Fitting a minibinder to a flavin reductase

How does a small, acidic protein settle onto a surface where flexible arginines and lysines mingle with exposed backbone and nonpolar side chains? This site on an NADH-dependent flavin reductase from the Terrabacteria group poses that problem, since every polar group that gives up water needs a new partner.

The target sequence is: MIDPREFRNTLGRFASGITIVSTVQEGEVHGMTANGFVSVSLDPPLVLVSIDHKTRMHQILPQTKTYGISILMHDQQQVSQHFAGRPQESTPEFFWHNDIPLIQDSLAYIVCDVVDEHPAGDHTLYIGRVNWISYREEEPLIFYGGKYRSLTKLEV

The starting 71-residue binder is: AIRFKTDDDEILEKIYEEFENGIDEEDKEDSVFEPDGEDVLIFVNYLDTDLFEELLEEYGIDYILDGNIFV

Structure prediction before any mutation:
Amino acid sequence: MIDPREFRNTLGRFASGITIVSTVQEGEVHGMTANGFVSVSLDPPLVLVSIDHKTRMHQILPQTKTYGISILMHDQQQVSQHFAGRPQESTPEFFWHNDIPLIQDSLAYIVCDVVDEHPAGDHTLYIGRVNWISYREEEPLIFYGGKYRSLTKLEV
Amino acid sequence: AIRFKTDDDEILEKIYEEFENGIDEEDKEDSVFEPDGEDVLIFVNYLDTDLFEELLEEYGIDYILDGNIFV
Repeated sequence: MIDPREFRNTLGRFASGITIVSTVQEGEVHGMTANGFVSVSLDPPLVLVSIDHKTRMHQILPQTKTYGISILMHDQQQVSQHFAGRPQESTPEFFWHNDIPLIQDSLAYIVCDVVDEHPAGDHTLYIGRVNWISYREEEPLIFYGGKYRSLTKLEV
Repeated sequence: AIRFKTDDDEILEKIYEEFENGIDEEDKEDSVFEPDGEDVLIFVNYLDTDLFEELLEEYGIDYILDGNIFV
């Protein structure tokens, strides 16, 4: 048997960015912090998000069938904590692309339609067909070893 | 984070004690408990999330995950 703590620690060796997965249902914005994001295909342009069955997002996405991805900027740790359910002093601001909410001032954006849902153990993989992207040339918020990190340049 | 409800403070204290006894001392500082209206919200070290979920299940307490970051 694989020990859950050892498994999480092993997975934590794989540094990642942080995303906010967002959608809207009945006029209400729903957002969730996630790093279970994968680039799947260039043609057609596909991504996925891996969503735990215990989350509200798992109940919502099958109904809304769309989601936005906001890849967080290095200075957006507070945004990540907010959508991970940790109380924060300020509420993140949104902007909208074709009725899909996205997190203001993020590093990059992806908007997609859910085209497939694959149950995988205690998660479901939501395959998204990408219909809009935007990015800027800045540095990301990083997650490594269960902690928020930033990039540093290698010395030459 | 884990979000749940209980109106029994004795059970809640018992869960907190059992959780803290089951984790390393150096990891206790990464756990934060916050009331949020009628809910209790706990932000736990990502390595120990499964332990807290198991405790809630043992006491028959339903819960939701707010956010899900793989470690």

All structures and outcomes here come from computed predictions, not measurements. Substitutions are always in the binder, and each mutant is made from, and compared with, the best design so far. They carry forward only where stated.

Binder A1 makes a backbone hydrogen bond with target A84 and rests against G85, while binder L47, in helix 3, lies against target R5, R8 and N9. What does A1P+L47F do?

Prediction: The modelled interface deteriorates. The mutant cannot be placed reliably on the target, so contacts offer no explanation, and neither substitution can be singled out.

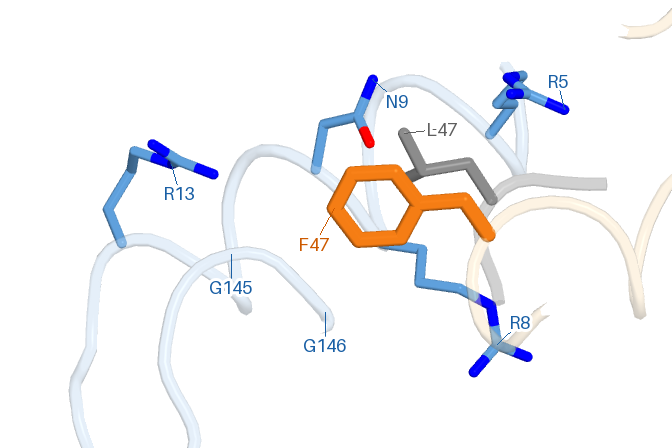
L47F is shown with the old side chain gray, the new one orange, and target residues, including R5, R8 and N9, blue. Here and below, any dashes link polar atoms that lie close in one sampled model; the text counts only contacts that most of the models share.

On strand 2, binder E34 leans on target P87, and in helix 3, binder D48 forms a salt bridge with target R5. How does E34T+D48A fare?

Prediction: The modelled interface is about the same. Threonine only grazes P87, alanine has no lasting partner, and binder N68 and F70 lose target H123. The D48 bridge seems dispensable here, perhaps because binder D24 and D27 also pair with R5.

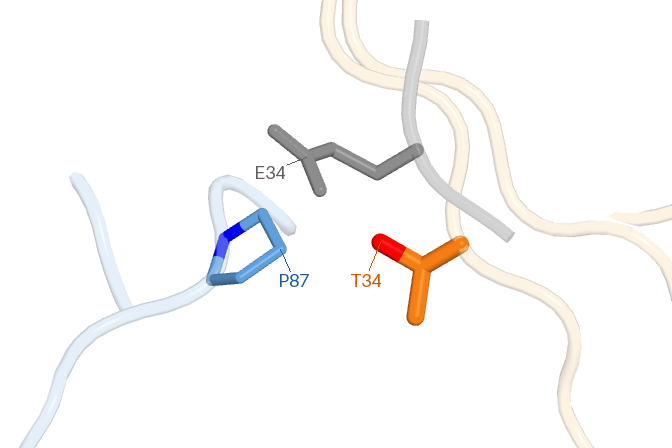
E34T is shown beside target P87.

What follows from F43D+L47Y, which replaces a strand 3 ring lying on target R86 and the leucine beside target R5, R8 and N9?

Prediction: Overall, the modelled interface holds level. Aspartate stays against R86 and adds a salt bridge. Tyrosine keeps leucine's partners, reaches target G145 and G146, and hydrogen-bonds to the G146 backbone, while binder V71 leaves R8. The new polar bonds may only repay the cost of shedding water.

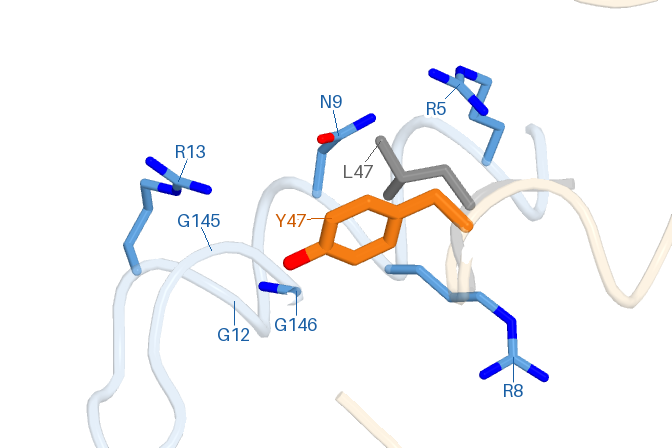
L47Y appears with target R5, R8, N9, G145 and G146.

Binder V32, on strand 2, and F43 both contact target R86. What is the effect of V32I+F43L?

Prediction: Little changes in the modelled interface. Leucine maintains the R86 contact, isoleucine only brushes it, and binder Y46 gains a hydrogen bond to the backbone of target G146. An aromatic ring at position 43 appears unnecessary for touching this arginine.

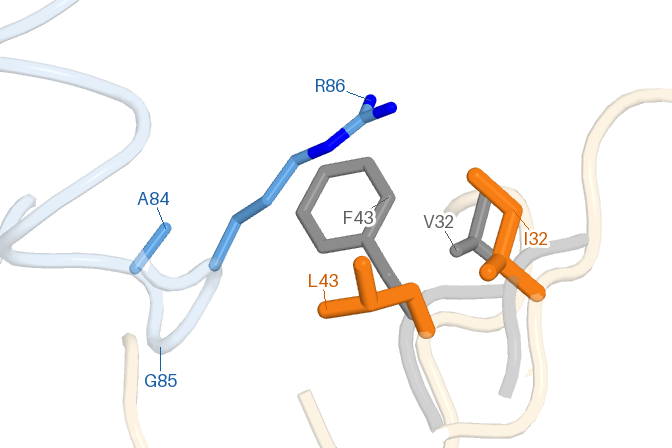
V32I and F43L are drawn with target A84, G85 and R86.

In helix 3, binder Y46 lies against target F143 and G146, while binder D50 touches target P4 and pairs with R8. Where does Y46Q+D50Q lead?

Prediction: The modelled interface stays roughly as it was. Q46 gives up the ring's contacts and merely skims R8. Q50 keeps P4 and hydrogen-bonds to R8, so an amide may stand in for the acid. Why losing the ring costs so little is unclear.

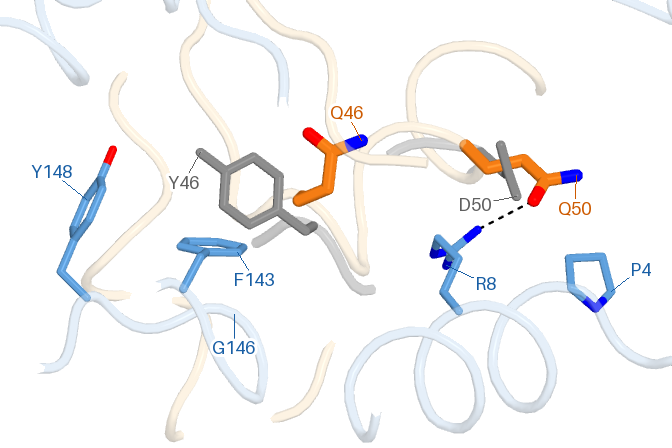
Y46Q and D50Q are shown with target P4, R8, F143 and G146.

Binder T49, also in helix 3, makes only glancing contact with target R8. What happens with T49R?

Prediction: The modelled interface neither improves nor deteriorates appreciably. The new arginine brings positive charge close to R8. Binder Y46 trades target F143 for G145, and the backbone of binder F70 gains a hydrogen bond to R8. Flexibility and surrounding water may soften the repulsion.

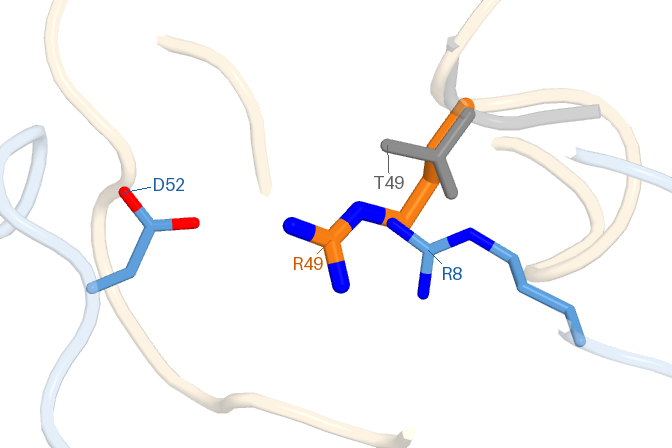
T49R is drawn with target R8 and D52.

In the binder's C-terminal loop, L65 contacts target D52 and K54 and shares a backbone hydrogen bond with K54. Binder G67 lightly brushes target M32, T33, F83 and A84. How does L65N+G67V compare?

Prediction: It leaves the modelled interface about even. Asparagine retains the backbone bond but loses the packing, while valine settles against T33 and A84. A loss and a gain may cancel, though neither is tested alone.

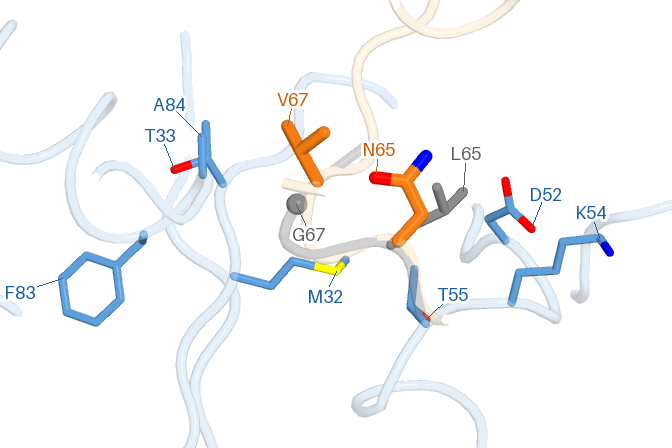
L65N and G67V appear with target T33, D52, K54 and A84.

Binder P35 sits in strand 2 with no persistent target contact. What does P35V do?

Prediction: The modelled interface improves greatly, and this mutant becomes the best design so far. Valine has no lasting target contact either. Elsewhere, binder D27 switches its salt bridge from target R5 to K147, binder D30 pairs with target R86, and the binder's L47 backbone bonds to R5. Binder L65 and N68 stop resting on target D52. Proline lacks the amide hydrogen used in sheet pairing, whereas valine suits strands, so a more regular sheet plausibly reseats the binder.

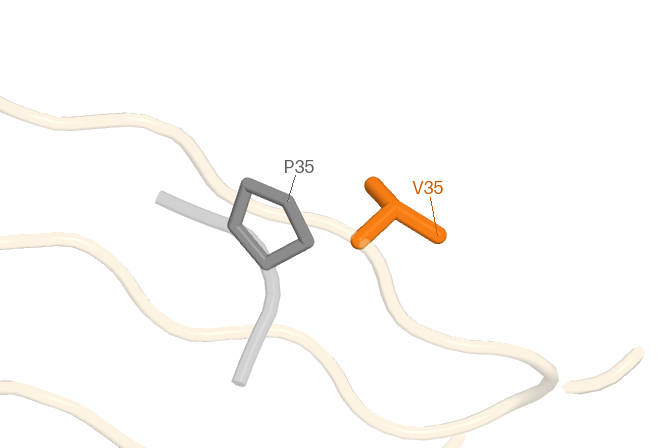
P35V is shown with no target residue near enough to draw.

With V35 in place, binder F43 lies against target A84 and R86, while binder D9, in helix 1, has no regular target partner. What comes of D9K+F43Y?

Prediction: The modelled interface improves, and both substitutions join P35V in the best design so far. Tyrosine keeps the same partners, K9 stays off the target, and binder D50 loses its bridge to target R8. These contacts do not explain the gain, which could come from either substitution or both.

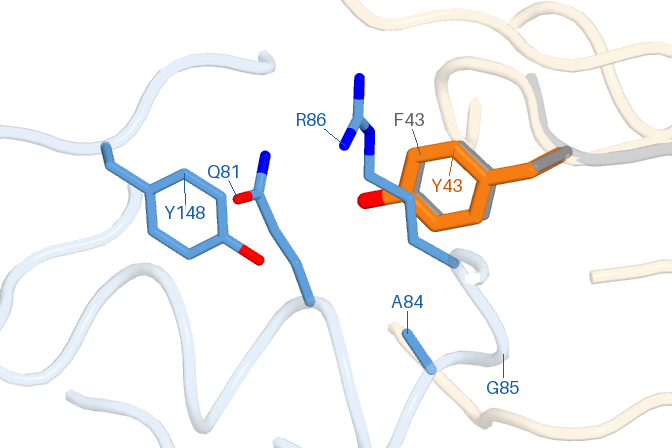
F43Y is drawn with target Q81, A84, G85, R86 and Y148.

Binder R3, on strand 1, sits near the like charge of target R56, and binder L41, on strand 3, rests on target P87. What is expected of R3A+L41E?

Prediction: The modelled interface deteriorates sharply. Alanine scarcely reaches R56, and glutamate loses P87. Binder V32 also lets go of target R86, binder N45 of target G146, and binder E53 of target R8. Losing a nonpolar contact may outweigh any relief of repulsion, although R3 could have a structural role of its own.

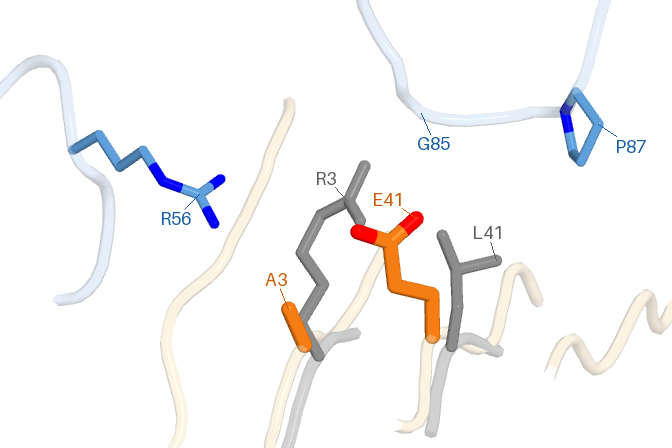
R3A and L41E appear with target R56, G85 and P87.

What happens when I69L reshapes a binder loop residue that nestles against target N35 and F143?

Prediction: The modelled interface is essentially unchanged. Leucine holds both partners and adds target T33. The two isomers, alike in size and greasiness, seem to fill this space comparably.

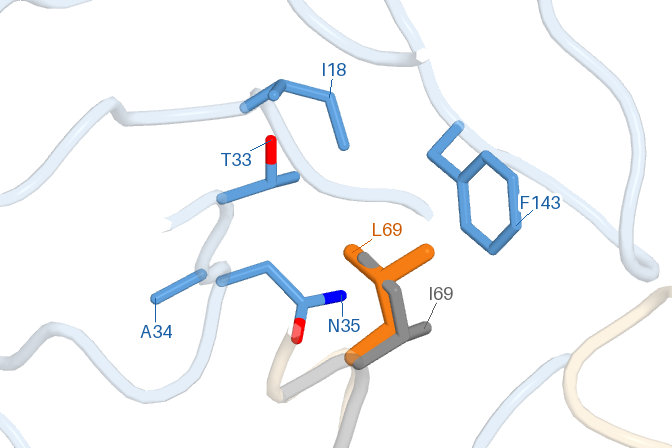
I69L is shown among target I18, T33, A34, N35 and F143.

Binder E17, in helix 1, has no sustained contact with the target. Does E17D matter?

Prediction: No real shift appears in the modelled interface. Aspartate likewise finds no target partner, and shortening the side chain while keeping its charge probably disturbs little.

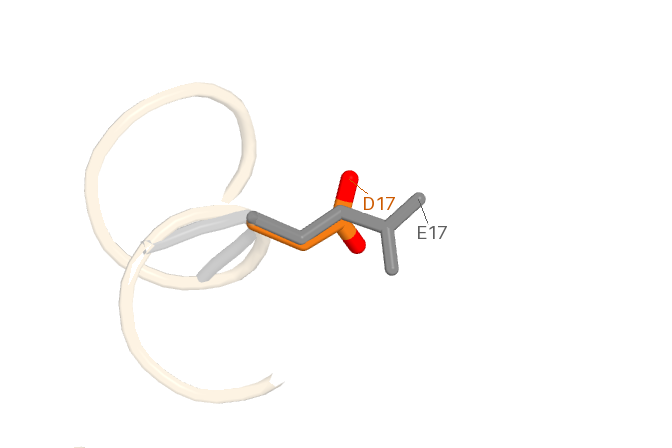
E17D is shown with no target residue within drawing range.

Binder E57, in helix 3, just brushes target K54. How does the charge reversal E57K turn out?

Prediction: The modelled interface holds steady. Lysine makes no lasting target contact, which suggests that the faint approach to K54 contributes little.

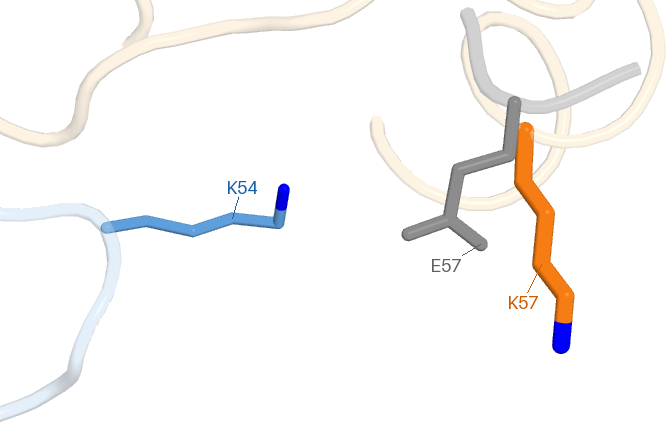
E57K is drawn with target K54.

Binder L65 now rests against target K54 and hydrogen-bonds to it, backbone to backbone. What does L65E bring?

Prediction: The modelled interface deteriorates greatly. Glutamate preserves those interactions but puts negative charge near target D52. Binder I69 and F70 no longer lie against target N35, and binder E53 loses its bridge to target R8. Repulsion from D52 is the likely cause, since neutral asparagine is tolerated here, albeit alongside G67V in the starting design.

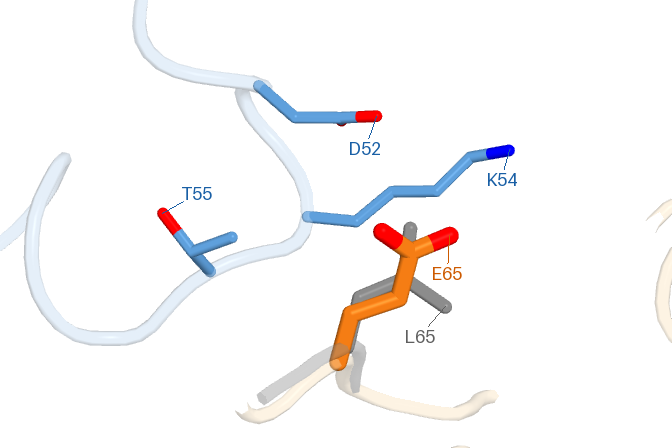
L65E appears with target D52, K54 and T55.

In helix 3, binder D48 pairs with target R5, while binder E58 has no stable target partner. What results from D48F+E58K?

Prediction: With this pair, the modelled interface deteriorates. Phenylalanine lies against R5 without a salt bridge, and K58 remains unengaged. Binder D24 also loses its R5 bridge, and binder Y46 parts from target R8. Given the earlier tolerance of D48A, the bulky ring, a greater reliance on D48 once binder D27 has left R5, or the reversal at 58 could be responsible.

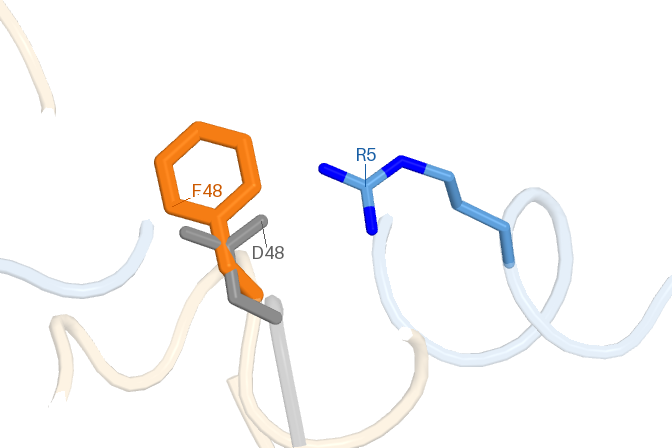
D48F is shown beside target R5.

Binder E29, in helix 2, has only marginal contact with target R86. What follows from E29D?

Prediction: The modelled interface remains much the same. Aspartate also just skims R86, so the length of this peripheral acid appears unimportant.

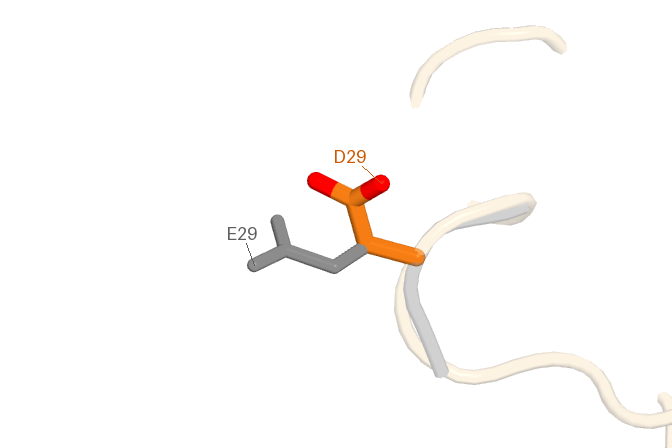
E29D is shown without target residues, none being close enough to draw.

Binder D50 now touches target P4 without bridging to R8. How does D50F perform?

Prediction: The modelled interface comes out about level. The ring takes over the P4 contact, while binder D66 loses its salt bridge with target R56. Together with D50Q, this suggests that position 50 accepts varied chemistry.

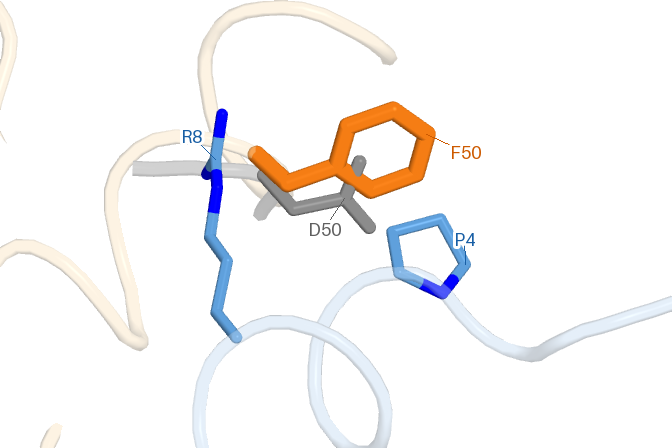
D50F is drawn with target P4 and R8.

On the binder's sheet, V32 meets target R86 and P87, and binder L41 also meets P87. What does V32F+L41V do?

Prediction: Here the modelled interface deteriorates. Phenylalanine keeps both partners, but V41 loses P87, as does binder E34. Valine may be too short, echoing the contact lost with L41E, or the ring may crowd its neighbours. The two effects are not separated.

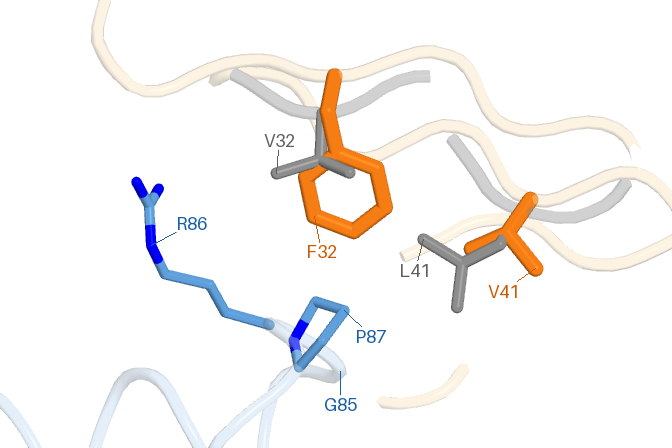
V32F and L41V appear with target G85, R86 and P87.

Binder E26, in helix 2, grazes target K147, and binder E34 lies against target P87. What is the outcome of E26A+E34P?

Prediction: The modelled interface deteriorates by a wide margin. Neither new residue holds a target contact. Binder V32 loses target R86, binder L41 loses P87, and binder D27 returns from K147 to target R5. Because threonine at 34 is tolerated in the starting design, strand distortion by proline is the likelier cause, though E26A may contribute.

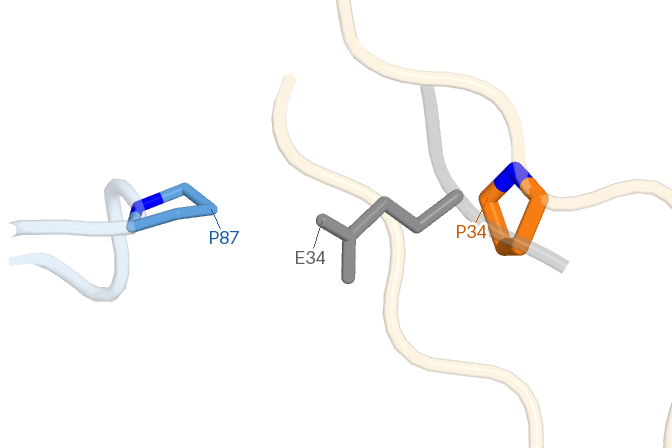
E34P is shown with target P87.

The best design overall is D9K+P35V+F43Y, whose modelled interface is confidently predicted and greatly improved over the start. Its sequence is: AIRFKTDDKEILEKIYEEFENGIDEEDKEDSVFEVDGEDVLIYVNYLDTDLFEELLEEYGIDYILDGNIFV

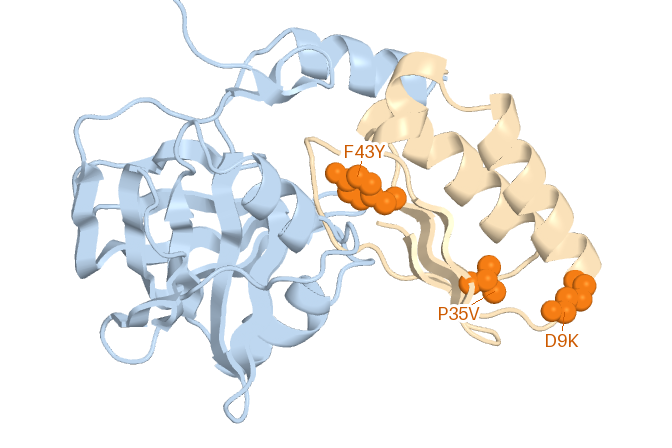
The whole final complex has the target in pale blue, the binder in pale orange, and the side chains that differ from the start as orange spheres.

What, then, does this target want? The predictions favor a binder sheet that covers target A84 to P87, with nonpolar V32 and L41, E34 alongside, and a strand-friendly valine at 35. Position 43 accepts several side chains, and tyrosine is favored in company with K9. They also favor acids facing the target's basic residues: binder D24 and D48 at R5, D27 at K147, E53 at R8 and D66 at R56, though not every bridge is needed.

In the favored model, binder Y46 and L47 lie over target R8, and the binder's loop from Y63 to V71 combines nonpolar packing with backbone hydrogen bonds to target K54, T33 and N35. Binder position 50 is permissive, and 69 takes leucine or isoleucine. The predictions argue against an acid at binder position 65, near target D52, and against proline in strand 2. Less certainly, because the evidence comes from paired substitutions, they disfavor a shorter or charged residue at 41 and a bulky ring at 48.